# Reshaping a nanobody against an RNA pyrophosphohydrolase

The starting design is a 118-residue nanobody that meets its target, an RNA pyrophosphohydrolase from Acidimicrobiales, through all three CDR loops. Nothing here was made or tested in a lab: every structure and binding effect is computed.

Target: MIPACCQLGTLDNVAATFRAGVIIVVEHSDGSVLSCERGDIAGAWQLPQGGIDEGETPVAAAWRELEEETGLTSAEVQLSACSDDWTLYELPQGHGLGRHLGQAHRWFRFVVTHDSIQPTVDGNEFVNWSWMRPSDLVDVVAEFRRAGYEAMLLNDDGWHDV

Starting binder: QVQLQESGGGLVQAGGSLRLSCAASAAINRNYPVGWYRQAPGKERAAAAAADSDGYTRAADSVKGRFTISRDNAKNTVYLQMNSLKPEDTAVYYCAAESAKNPGLFYWGQGTQVTVSS

Numbering is sequential along each chain, without an antibody scheme.

The binder's Pro33, Tyr37, Glu98 and Phe106 gather around the target's Leu97, while Asp52, Asp54 and Tyr56 meet the nearby Arg99. On another target loop, Glu125 accepts hydrogen bonds from the binder's Tyr32, Ser99, Asn102 and Tyr107.

Each trial modifies the template, meaning the best design so far. Substitutions are always in the binder.

## Trial 1: Y107N

In CDR3, Tyr107 hydrogen-bonds to the target's Glu125. Does Y107N favour binding or disfavour it?

Prediction: It strongly disfavours it. No reliable pose emerges. Asparagine can donate hydrogen bonds, but probably lacks the reach and surface of an aromatic ring.

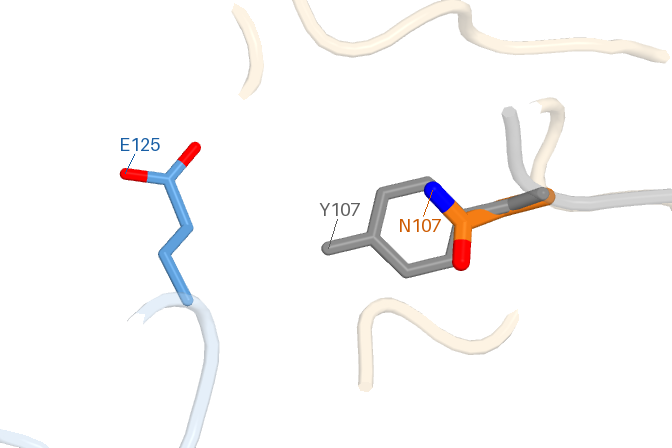
Y107N beside the target's Glu125, with the old side chain gray, the new one orange and target residues blue. The close-ups each come from a single predicted structure, whose polar contacts are dashed; the discussion ignores those that don't recur across predictions.

## Trial 2: G35F, E98T, K101R, P103H

CDR1's Gly35 grazes the target's Leu97, which CDR3's Glu98 both leans on and hydrogen-bonds through the backbone. Lys101 brushes a polar patch including the target's Glu65 and Glu69, and Pro103 rests on its Leu91. Is this variant a stronger or weaker binder than the template?

Prediction: Much weaker. Its placement is uncertain. Crowding around Leu97 is plausible, but no single substitution can be blamed.

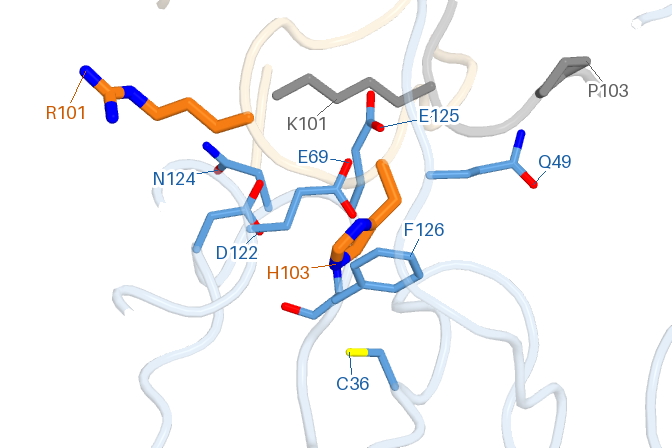
P103H and K101R overlaid on the template's pose, near the target's Gln49, Glu69 and Glu125.

## Trial 3: D52P, E98S, P103D, L105E

CDR2's Asp52 holds the target's Gly98 and Arg99. In CDR3, Glu98, Pro103 and Leu105 touch the target's Leu97, Leu91 and Asp40, respectively. If these were the only differences from the template, would binding remain the same?

Prediction: No, it would fall sharply. The model cannot settle on a pose. Adding carboxylates near an already acidic surface may contribute.

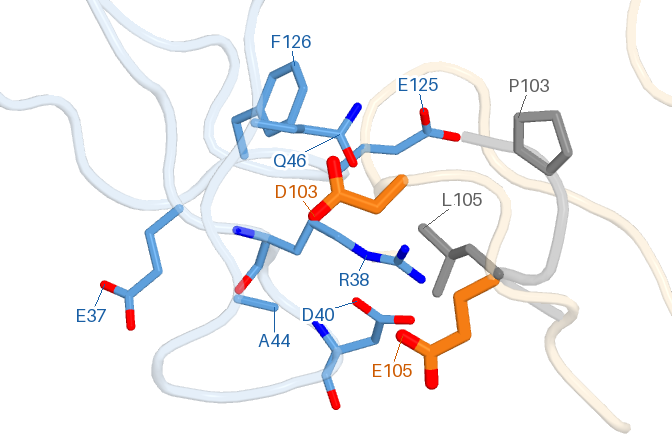
P103D and L105E overlaid on the template's pose, near the target's Arg38, Asp40 and Glu125.

## Trial 4: S99G, F106Y

Within CDR3, Ser99 hydrogen-bonds to the target's Glu125, and Phe106 lies against its Leu97. Does this pair make a better binder?

Prediction: No, a worse one. The binding arrangement becomes uncertain. Glycine removes a hydroxyl from a polar contact and tyrosine adds one beside a greasy contact; either could be costly.

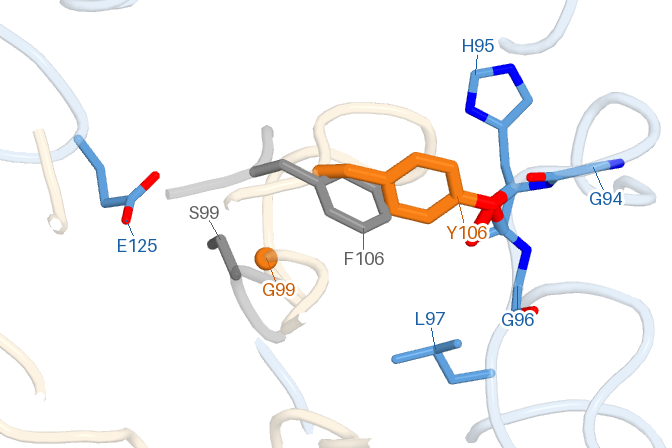
F106Y and S99G with the target's Gly96, Leu97 and Glu125.

## Trial 5: S53G, N102D

CDR2's Ser53 only skims the target's Arg19, while CDR3's Asn102 hydrogen-bonds to its Glu125. What is the expected binding outcome relative to the template?

Prediction: Likely badly impaired. There is no dependable pose. Aspartate would replace a donor with a charge that repels Glu125, though the glycine could also matter.

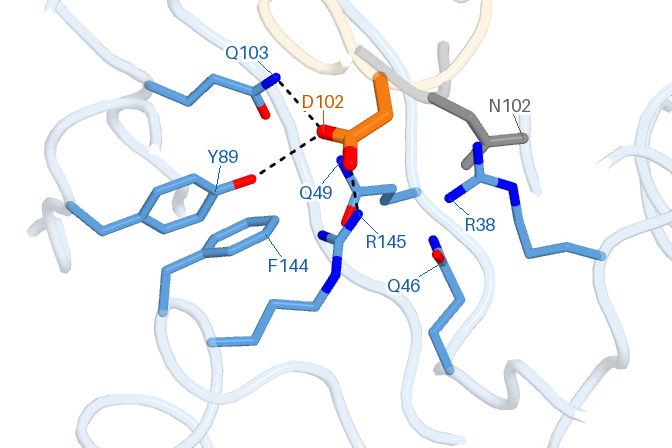
N102D among the target's Arg38, Gln46, Gln49 and Arg145.

## Trial 6: Y32L, D52Y, R58I, K101S

CDR1's Tyr32 hydrogen-bonds to the target's Glu125. CDR2's Asp52 and Arg58 bond to the target backbone from Leu97 to Arg99, and CDR3's Lys101 lightly touches the acidic patch. Would these substitutions hurt how the binder sticks?

Prediction: Yes, severely. No convincing complex forms, perhaps because several polar anchors go at once.

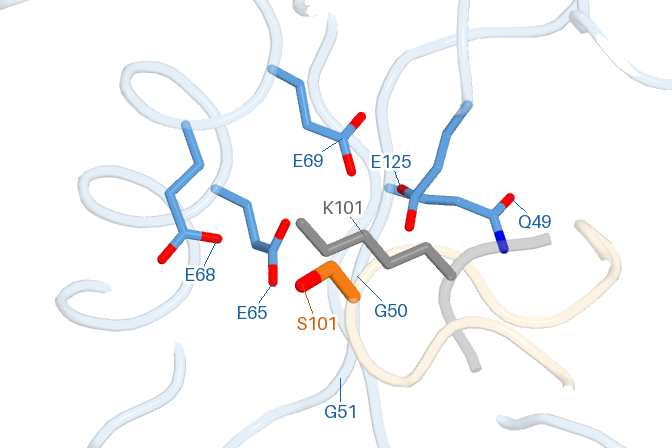
K101S near the target's Glu65, Glu68 and Glu69.

## Trial 7: Y56G

Tyr56, in CDR2, lies against the target's Arg99. Does Y56G favour binding or disfavour it?

Prediction: It disfavours it. The pose is no longer trustworthy. Aromatic rings make good platforms for arginine, and glycine probably leaves this one unsupported.

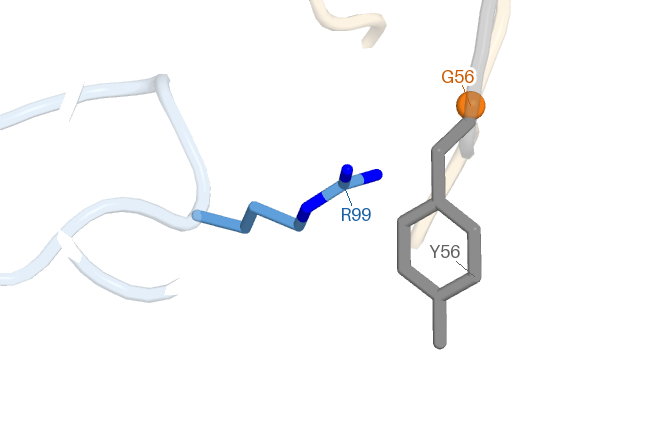
Y56G overlaid on the template's pose, beside the target's Arg99.

## Trial 8: G104Q

Gly104, in CDR3, has no consistent contact with the target. Is the G104Q variant a stronger or weaker binder than the template?

Prediction: Stronger. Gln104 settles against the target's Pro92 and Gln93, and the binder's Arg58 gains a hydrogen bond to the Gly96 backbone. Glutamine seems to fill unused space beside this target loop. The variant becomes the template.

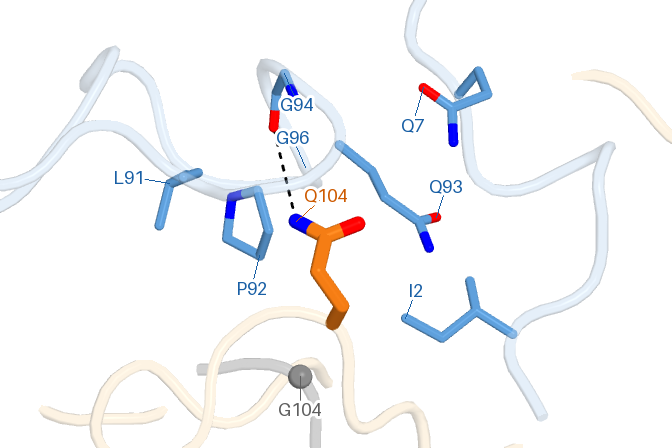
G104Q alongside the target's Leu91, Pro92 and Gln93.

## Trial 9: S99L

CDR3's Ser99 offers its hydroxyl to the target's Glu125. If S99L were the only difference from the template, would binding remain the same?

Prediction: No, it would drop steeply. The binder finds no clear position. Leucine is bulkier and cannot replace the hydrogen bond, which probably makes it a poor neighbour for a carboxylate.

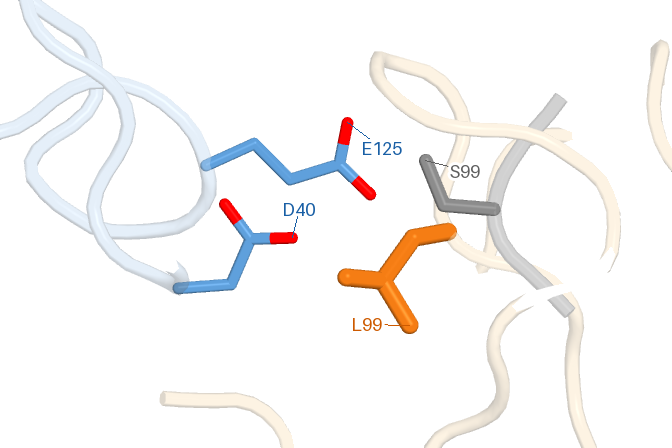
S99L near the target's Asp40 and Glu125.

## Trial 10: S99H

The same serine, hydrogen-bonded to the target's Glu125, now becomes histidine. Does S99H make a better binder?

Prediction: No, a far worse one. Again the pose is unresolved. Histidine can donate a hydrogen bond, so together with the glycine and leucine variants, this suggests the site needs a donor that is also small.

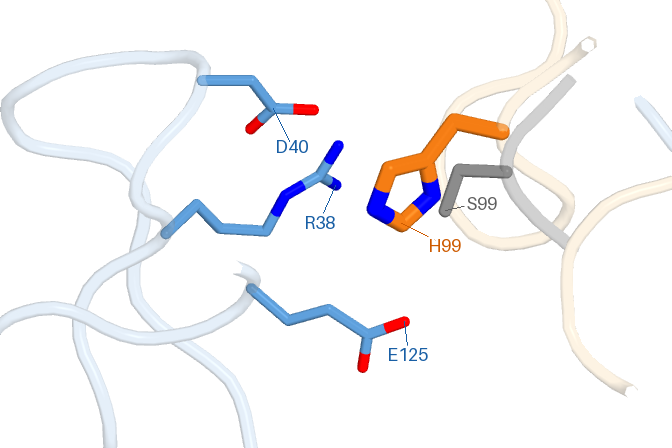
S99H with the target's Arg38, Asp40 and Glu125.

## Trial 11: P33Q, F106W

CDR1's Pro33 touches the target's Leu97 and Gly98, and CDR3's Phe106 also touches Leu97. How is binding expected to compare with the template's?

Prediction: Likely comparable. Gln33 keeps both contacts, and Trp106 covers Gly96 as well as Leu97. The binder's Asp52 and Lys101 gain salt bridges to the target's Arg99 and Glu68, respectively, but Arg58 loses its bond to Gly96. Gains and losses may cancel, and the template stays unchanged.

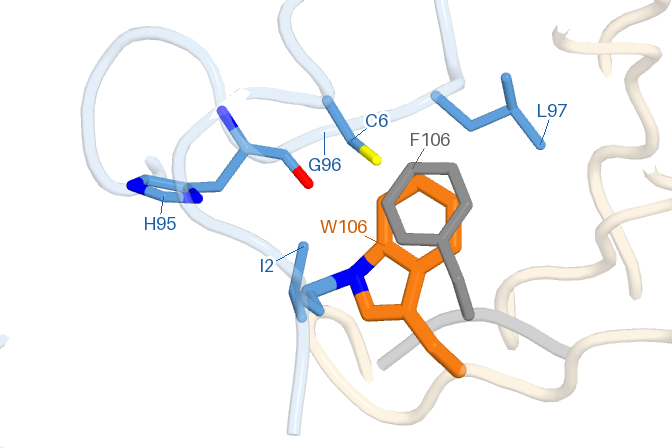
F106W beside the target's His95, Gly96 and Leu97.

## Trial 12: R30S, D54E, Y56I, L105W

CDR1's Arg30 forms a salt bridge with the target's Asp53. CDR2's Asp54 forms another with the target's Arg99, which Tyr56 flanks, and CDR3's Leu105 touches the target's Asp40. Would these substitutions hurt binding?

Prediction: Yes, greatly. No credible pose remains. Losing a salt bridge, disturbing Arg99's partners and adding a bulky tryptophan are all possible causes.

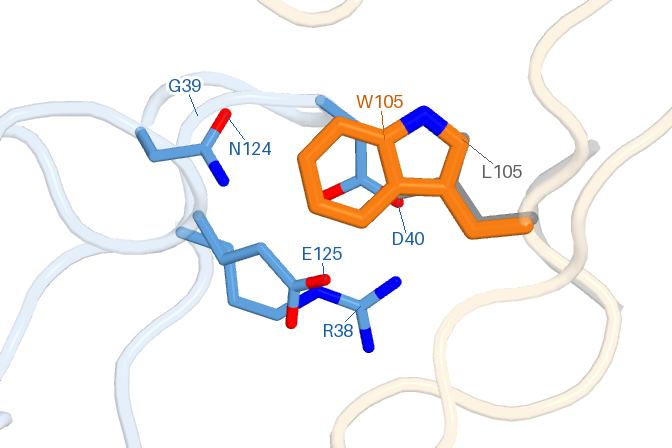
L105W near the target's Arg38, Asp40 and Glu125.

## Trial 13: P33H, Y107W

Pro33 sits on the target's Leu97 and Gly98, while Tyr107 hydrogen-bonds to its Glu125. Does this pair favour binding or disfavour it?

Prediction: It favours it. His33 preserves proline's contacts, and Trp107 leans on Glu125 without the hydrogen bond. The Asp52 and Lys101 salt bridges appear again, and the binder's Ala59 pairs backbones with the target's Asp12, although Tyr32 loses its bond to Glu125.

Neither substitution earns sole credit, but set against Y107N, the result suggests that position 107 needs a large ring more than a hydroxyl. Both are carried forward.

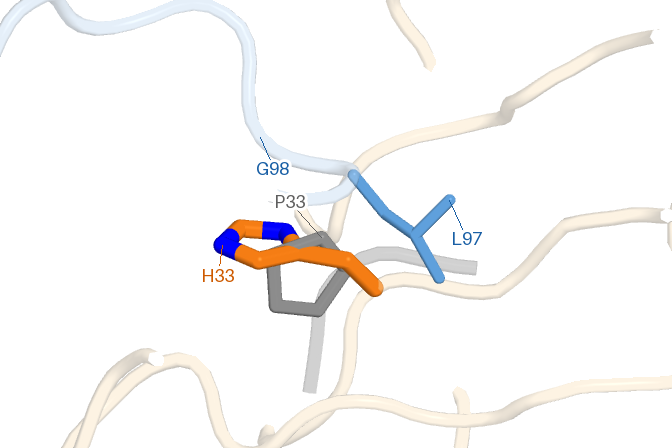
P33H against the target's Leu97 and Gly98.

## Trial 14: V34M, S53V, A59L, A100V

CDR1's Val34 grazes the target's Leu97, and CDR2's Ser53 now has no lasting contact. CDR2's Ala59 uses its backbone to bond to the target's Asp12, as CDR3's Ala100 does with Arg19 and Gln103. Is this variant a stronger or weaker binder than the template?

Prediction: Stronger. Val100 rests against Arg19, while Met34, Val53 and Leu59 interact much as their predecessors did. The binder's Tyr32 regains its Glu125 bond and Arg58 reaches the target's Val14, but the Arg58 bond to Leu97 and the Trp107 contact with Glu125 are lost. These shifts do not clearly explain the gain. All four substitutions join the template.

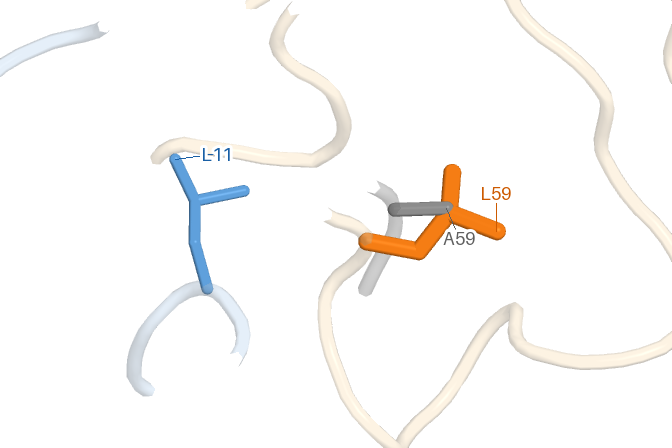
A59L next to the target's Leu11.

## Trial 15: F106L

CDR3's Phe106 presses its ring against the target's Leu97 and bonds to Asp40 through its backbone. If F106L were the only difference from the template, would binding remain the same?

Prediction: No, it would decrease. Leu106 keeps the backbone bond but loses Leu97, and the binder's Arg58 stops packing against the target's Asp12. Leucine is hydrophobic, but apparently too short to bridge the gap.

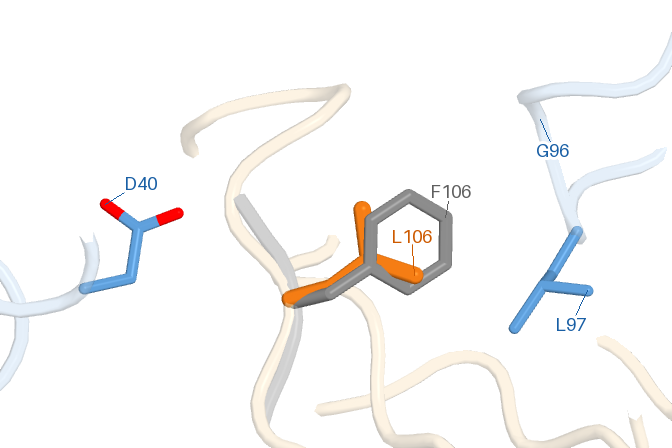
F106L with the target's Asp40, Gly96 and Leu97.

## The final design

The best design comes from trial 14 and carries P33H, V34M, S53V, A59L, A100V, G104Q and Y107W. It has a confidently modelled interface and is predicted to bind far better than the start.

Final binder: QVQLQESGGGLVQAGGSLRLSCAASAAINRNYHMGWYRQAPGKERAAAAAADVDGYTRLADSVKGRFTISRDNAKNTVYLQMNSLKPEDTAVYYCAAESVKNPQLFWWGQGTQVTVSS

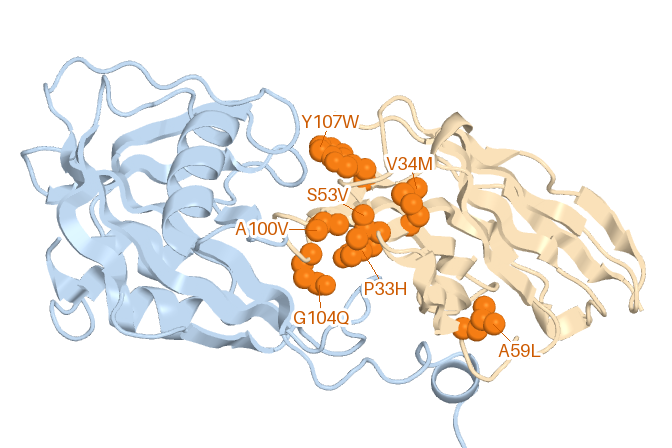
The final complex, with the target pale blue, the binder pale orange and side chains that differ from the start as orange spheres.

## What this target wants

The predictions favour enclosing the target's Leu97 with the binder's His33, Tyr37, Glu98 and Phe106. Position 106 appears to need an aromatic ring, though tyrosine fared poorly in a paired trial. The target's Arg99 suits acidic partners at binder positions 52 and 54 and a ring at 56.

Around the target's Glu125, they favour hydrogen-bond donors: Tyr32, Asn102 and especially the small Ser99. The binder's Lys101 complements the target's Glu65, Glu68 and Glu69, while Arg58 and the backbone at 59 extend the interface to Asp12. Glutamine at 104, reaching the target's Pro92, is the one predicted gain traced to a single substitution.

The computed results argue against enlarging Ser99 or removing the rings at 56, 106 and 107. Less certainly, since those substitutions came in groups, they also warn against new negative charges at 102, 103 and 105.